Fitting a minibinder to an N-acetyltransferase domain

The site on this N-acetyltransferase domain-containing protein from Gammaproteobacteria mixes exposed hydrophobic side chains with charged ones. A binder has to cover the greasy patches without burying a charge that has no partner. The binder here was a 78-residue minibinder. All structures and binding effects were computed, and none was checked by experiment.

Target: MKTTTITAATTLRLTQESDIPLLPAIERSAAQAFRQIPALAWLAQSEVISADHHRLFLETEHSLLAVTDEQPIGFLLTEPLDDALFIVEIAVHQAWQGRGIGRMMLEQVIENARRVAYPAVTLTTFREVPWNAPFYTRLGFSILDELTLPSGLAAKRELETEHGLPAETRCTMRLAL

Starting binder: LDLELDEEGEEYYEIYRRVMRKYAPAFRGSAHEQLFIALGEAVLRRVVRERDLSLEEFEAYLDYLMEVAKEPEAYRNV

A model of the two together, with the target as the first chain:
Amino acid sequence: MKTTTITAATTLRLTQESDIPLLPAIERSAAQAFRQIPALAWLAQSEVISADHHRLFLETEHSLLAVTDEQPIGFLLTEPLDDALFIVEIAVHQAWQGRGIGRMMLEQVIENARRVAYPAVTLTTFREVPWNAPFYTRLGFSILDELTLPSGLAAKRELETEHGLPAETRCTMRLAL
Amino acid sequence: LDLELDEEGEEYYEIYRRVMRKYAPAFRGSAHEQLFIALGEAVLRRVVRERDLSLEEFEAYLDYLMEVAKEPEAYRNV
Repeated sequence: MKTTTITAATTLRLTQESDIPLLPAIERSAAQAFRQIPALAWLAQSEVISADHHRLFLETEHSLLAVTDEQPIGFLLTEPLDDALFIVEIAVHQAWQGRGIGRMMLEQVIENARRVAYPAVTLTTFREVPWNAPFYTRLGFSILDELTLPSGLAAKRELETEHGLPAETRCTMRLAL
Repeated sequence: LDLELDEEGEEYYEIYRRVMRKYAPAFRGSAHEQLFIALGEAVLRRVVRERDLSLEEFEAYLDYLMEVAKEPEAYRNV
């Protein structure tokens, strides 16, 4: 016996000014996933990217939005760093997690980065959180040697430590394009 | 920056140069330098093409964006 499941279509587009007020709440919702990891549960309460900072990504076309049922439900932010495209944040609303939307946004960003001839996509993430480094490894990202990071990535890692992320739990990853 | 400018476009460009020079010391050598450059170029290109901001509005908006970009993000998570 077969059950037909109708899934709402998710589409991707660039973030627009009218979307920005909704994004902080999406990020707060996405962060609730960390409650299931006791050592990281404090991240569910951490500060999110401000509306003012979202406008920077909007102006440079580095803010990708996921929309389902005409509602924003996720975003992906990037910026240029060290000759590569750095992934600043991926957030999917808690009610929409586990459906491949984060992967869909990431694959679009990788394809866009290839089209404009970036040599790589980079990010920083948790080594052992299942939806972090293990997920990116399956997509072809590799973990970099922390002792030889380019200056932009090194500065990102230093900033993370200053904001309370234990350095040994984090890593830096790169996808050659 | 690949722009062809008429006389009005040159006025936008002069404002852009002035603002970028004012903020360059805050970004030189930082992790945000490439963002700073990208912001200036993107906003200039849009306003020259679309003329959606007056000269005064453009200067104020670019100043605002650069002030925001100077403040480090507290935390980024992927």

Each step mutated the best design so far and was compared with it.

The first step was A31I, at a binder loop alanine that grazed target L81, G152 and A155. Predicted affinity hardly moved. Isoleucine rested against target A155 and K156, but binder N77 lost a backbone hydrogen bond, perhaps offsetting any gain. The mutation was dropped.

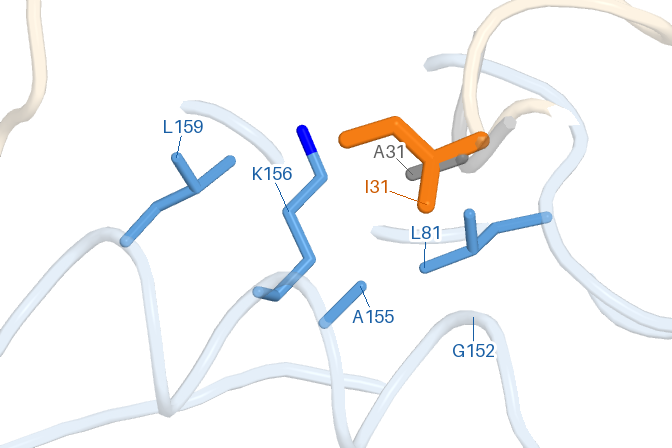
A31I near target A155 and K156, with the old side chain gray, the new one orange and target residues blue. In every panel, a dashed line is a polar contact in that particular model; the text follows the consensus of the predictions, so the two can differ.

Next came L39Y/A69E/A74S. Binder L39, in helix 2, lay against target L56, E59 and T60, while A69 brushed target L56 and A74 met target H163. Predicted affinity was far lower, and the set was discarded. Tyrosine lost the E59 contact, and the other positions kept theirs. A bulky ring or a new carboxylate beside L56 could be responsible.

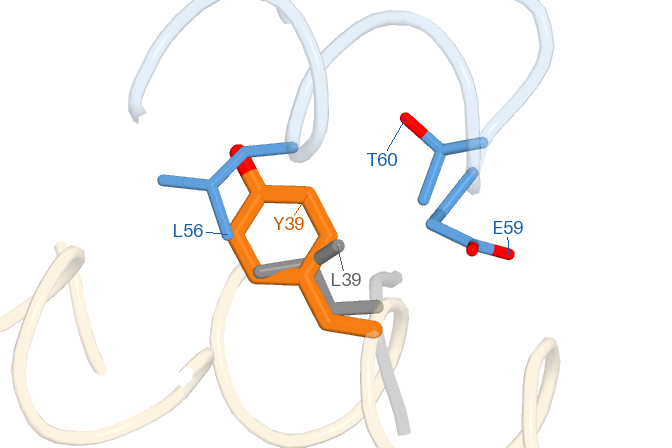
L39Y beside target L56, E59 and T60.

E73Y replaced a binder loop glutamate that touched and hydrogen-bonded to target H53. It was predicted to be helpful and was carried forward. Tyrosine nestled against target H53, F57 and V88 and hydrogen-bonded to E79 and K156, while binder R76 gained a salt bridge to target E27. The ring probably covered hydrophobic surface while its hydroxyl satisfied the charged rim.

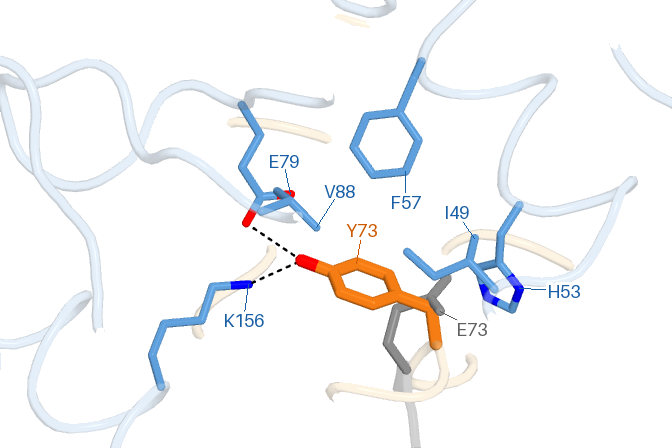
E73Y among target H53, F57, E79, V88 and K156.

A38Q/L65Y/Y73E changed an alanine skimming target T60, a helix 3 leucine against target R55 and L56, and the new tyrosine. The combination was predicted to be very harmful and was dropped. No reliable complex emerged. Since the starting binder had docked with E73, the larger residues at 38 or 65 probably contributed.

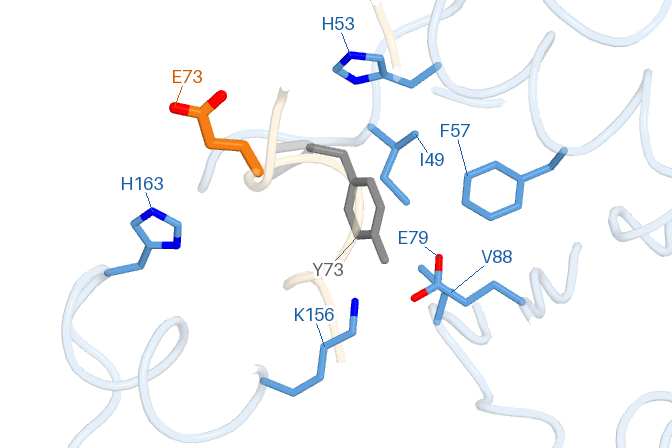
Y73E near target H53, F57, E79 and V88.

In E11K/L35F/D63E, only binder L35, in helix 2, had any steady contact, lightly touching target L56, T60, E79 and P80. Predicted affinity was about the same, so nothing was kept. Phenylalanine sat firmly against target L56, F57, T60 and E79, and the contacts do not explain why this brought no gain.

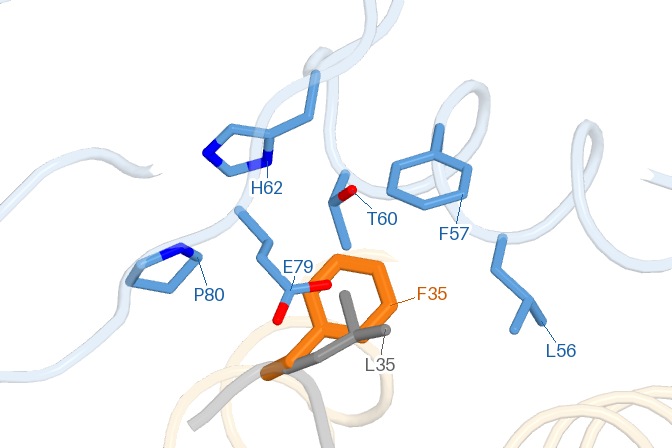
L35F beside target L56, F57, T60 and E79.

E11K was then tried alone, reversing a helix 1 charge with no steady target partner. It was predicted to be harmless but was not adopted. Lysine found no partner either, which likely explains the indifference.

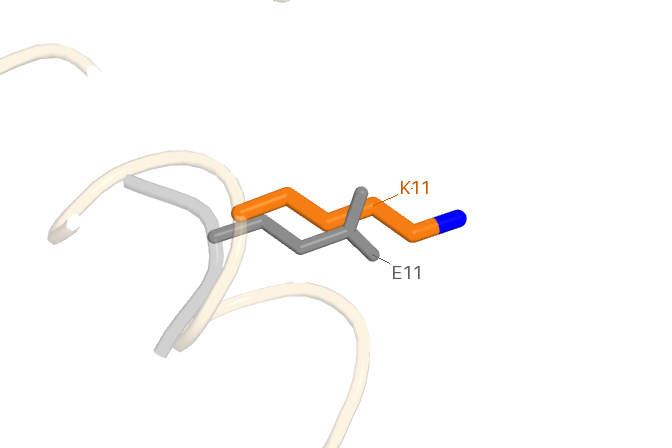
E11K, with no target residue close enough to draw.

L39E/E71Y/R76H altered the binder leucine over target L56, a glutamate whose backbone bonded to target H53, and the arginine that paired with target E27 and touched L43. Predicted affinity fell steeply, and the set was rejected. The binder could not be placed with confidence. Plausible causes include the removed salt bridge and a new negative charge near target E59.

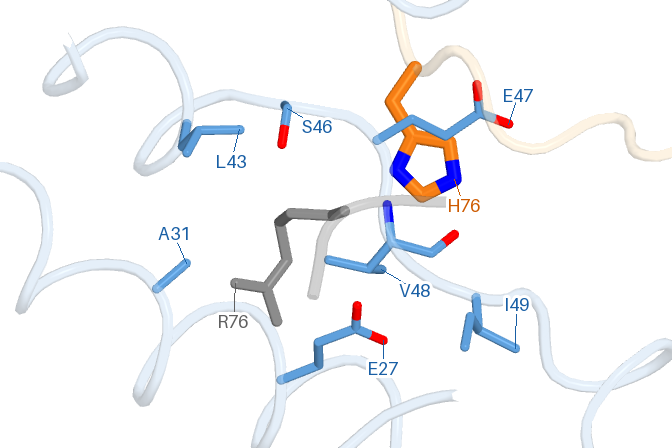
R76H near target E27 and L43, with the variant laid onto the earlier design's pose.

The next step, L35Y/Y73R/N77F, changed the loosely seated L35, the tyrosine against target H53, F57 and V88, and an asparagine whose backbone bonded to target E89. Predicted affinity was lower, and none was kept. Y35 engaged only target L56, and the F77 backbone switched to target R170. R73 formed a salt bridge with target E79 but left F57 and V88 and approached the positive K156. Neighboring binder residues also lost contacts, suggesting an unsettled tail.

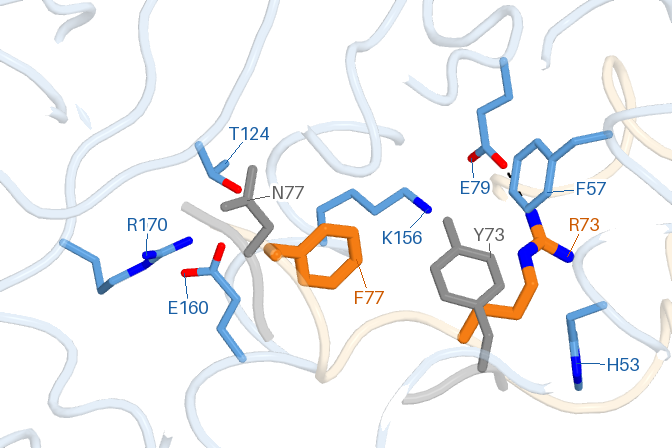
N77F and Y73R with target H53, F57, E79, K156 and R170.

L39D changed only the binder leucine spanning target L56, E59 and T60. It was predicted to be severely harmful and was discarded. Aspartate retained just T60. It probably both uncovered L56 and repelled E59, and this isolated result makes position 39 a suspect in the earlier sets that changed it.

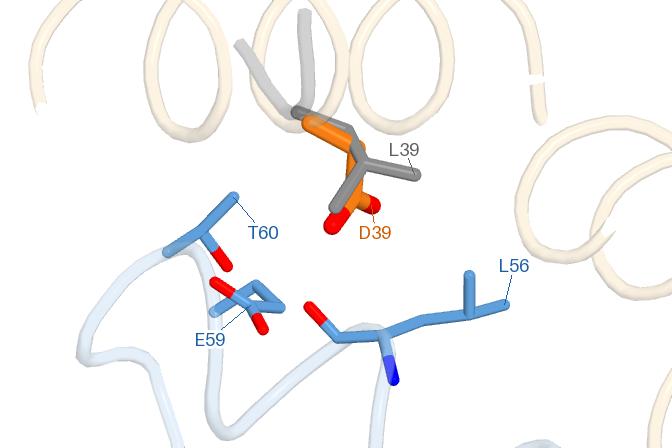
L39D beside target L56, E59 and T60.

A31R/A38I/R46Y replaced binder alanines near target A155 and T60, along with the helix 2 arginine salt-bridged to target E59. Predicted affinity was much lower, so the set was abandoned. Modeling gave no dependable placement, leaving the lost ion pair, crowding at 38 and a positive charge near target K156 as untested explanations.

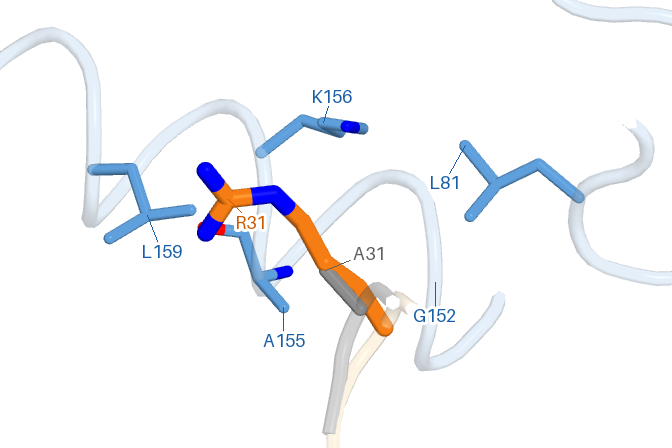
A31R near target A155 and K156, with the variant laid onto the earlier design's pose.

A31P/L35F/A69L addressed light binder contacts: A31 by target G152 and A155, L35 by target L56 and P80, and A69 by target L56. Predicted affinity was higher, and this became the best design so far. Proline settled onto G152 and A155, phenylalanine spanned target L56, F57, T60, E79 and P80, and leucine pressed against L56. Binder H32 took over the hydrogen bond to target K156 from Y73. Fuller hydrophobic coverage may explain the gain, but no single mutation earns the credit, and L35F had appeared earlier without benefit.

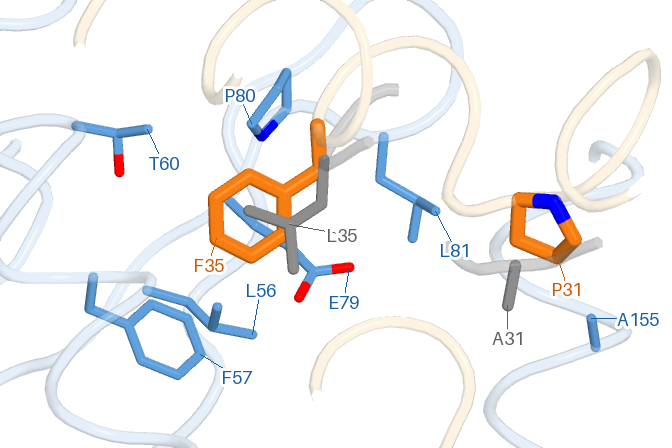
L35F and A31P with target L56, F57, P80 and A155.

In V68H/A74Y/V78Y, binder V68 had touched target D52, H53 and L56, A74 had skirted target E47, I49 and H163, and the terminal V78 had lain against target A30, F34 and A91. The set was predicted to be harmless and was not retained. Y74 leaned on H163, and Y78 added a hydrogen bond to target E27. H68 kept its backbone bond to H53 but lost the packing there, so gains and losses may have canceled.

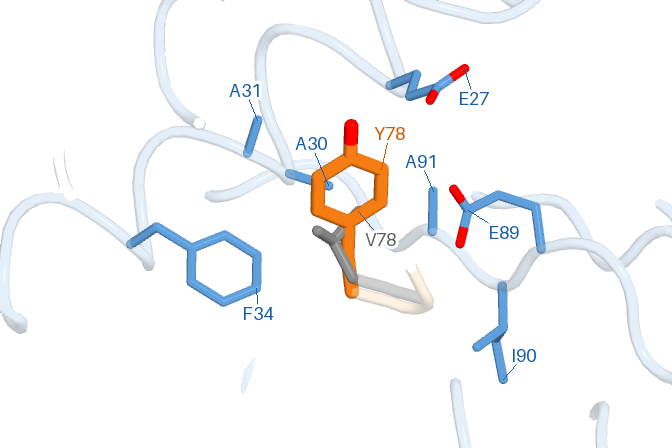
V78Y among target E27, A30, F34 and A91.

H32Y/Y73R/N77V changed the binder histidine bonded to target K156, the tyrosine at target F57, and an asparagine bonded to target E89, T124 and N132. Predicted affinity stayed level, and the set was left behind. Y32 made only glancing contact, and V77 traded hydrogen bonds for packing against target L165. R73 again paired with target E79 near K156, but this time kept F57, which may have softened the change.

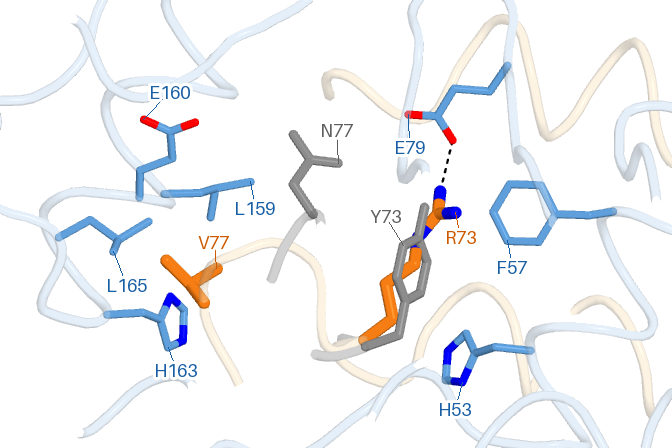
N77V and Y73R with target F57, E79 and L165, with the old binder laid onto the new pose.

F35M replaced the binder ring stretching from target L56 to P80. It was predicted to be harmless, though F35 stayed. Methionine held target L56, F57 and T60 while releasing E79 and P80, suggesting that an aromatic ring is optional here.

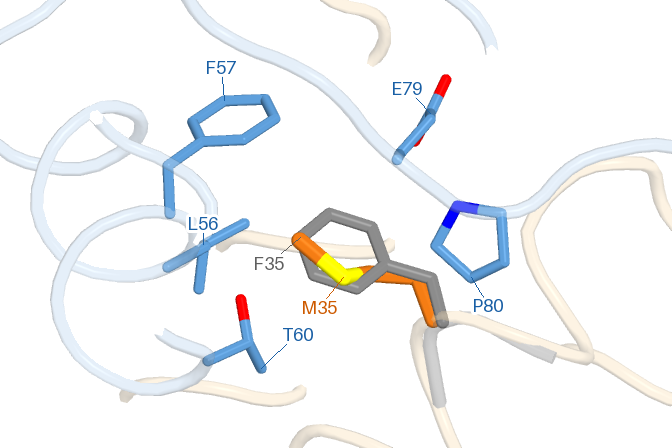
F35M beside target L56, F57, T60, E79 and P80.

V43K changed a helix 2 valine touching target E59. Predicted affinity was essentially unchanged, and valine remained. Lysine added a salt bridge to E59, possibly worth little because binder R46 already paired with that glutamate.

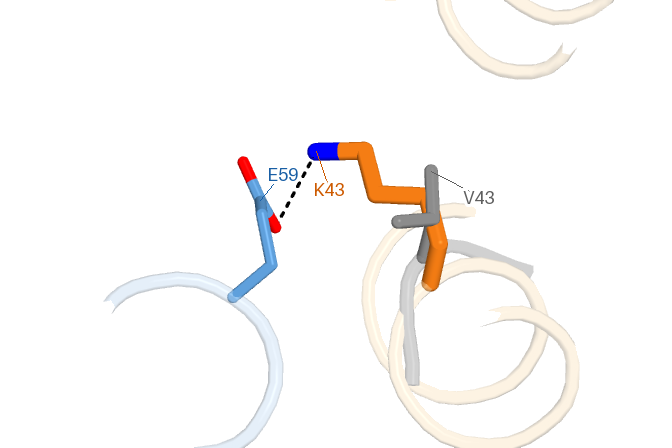
V43K beside target E59.

The best design overall carried A31P/L35F/A69L/E73Y. Its predicted affinity was far higher than the starting binder's, and its interface was modeled with confidence.

Final binder: LDLELDEEGEEYYEIYRRVMRKYAPAFRGSPHEQFFIALGEAVLRRVVRERDLSLEEFEAYLDYLMEVLKEPYAYRNV

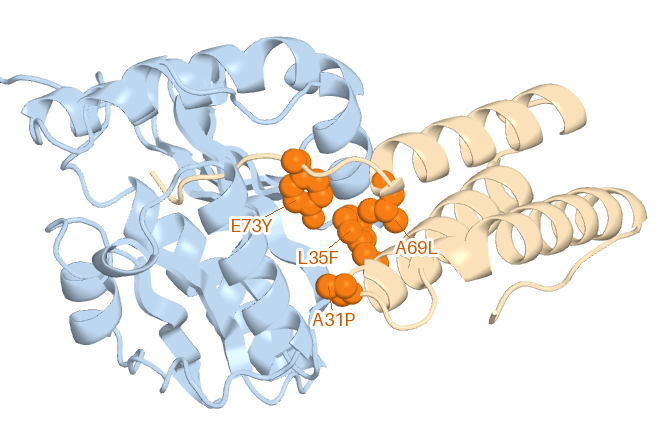
The final complex, with the target pale blue, the binder pale orange and side chains that differ from the start as orange spheres.

The predictions favor hydrophobic cover over target L56 and F57: leucine at binder 39, phenylalanine or methionine at 35, and leucines at 65 and 69. Tyrosine at binder 73, bridging hydrophobic surface and target E79, gave the only gain traceable to one mutation. Proline at binder 31 fitted against target G152 and A155. Binder R46 and R76, paired with target E59 and E27, look worth keeping, although neither was changed alone. The predictions argue most clearly against an acid at binder 39, and less directly against larger residues at 38 or 65. Extra contacts at binder 43 and 78 brought no evident predicted benefit.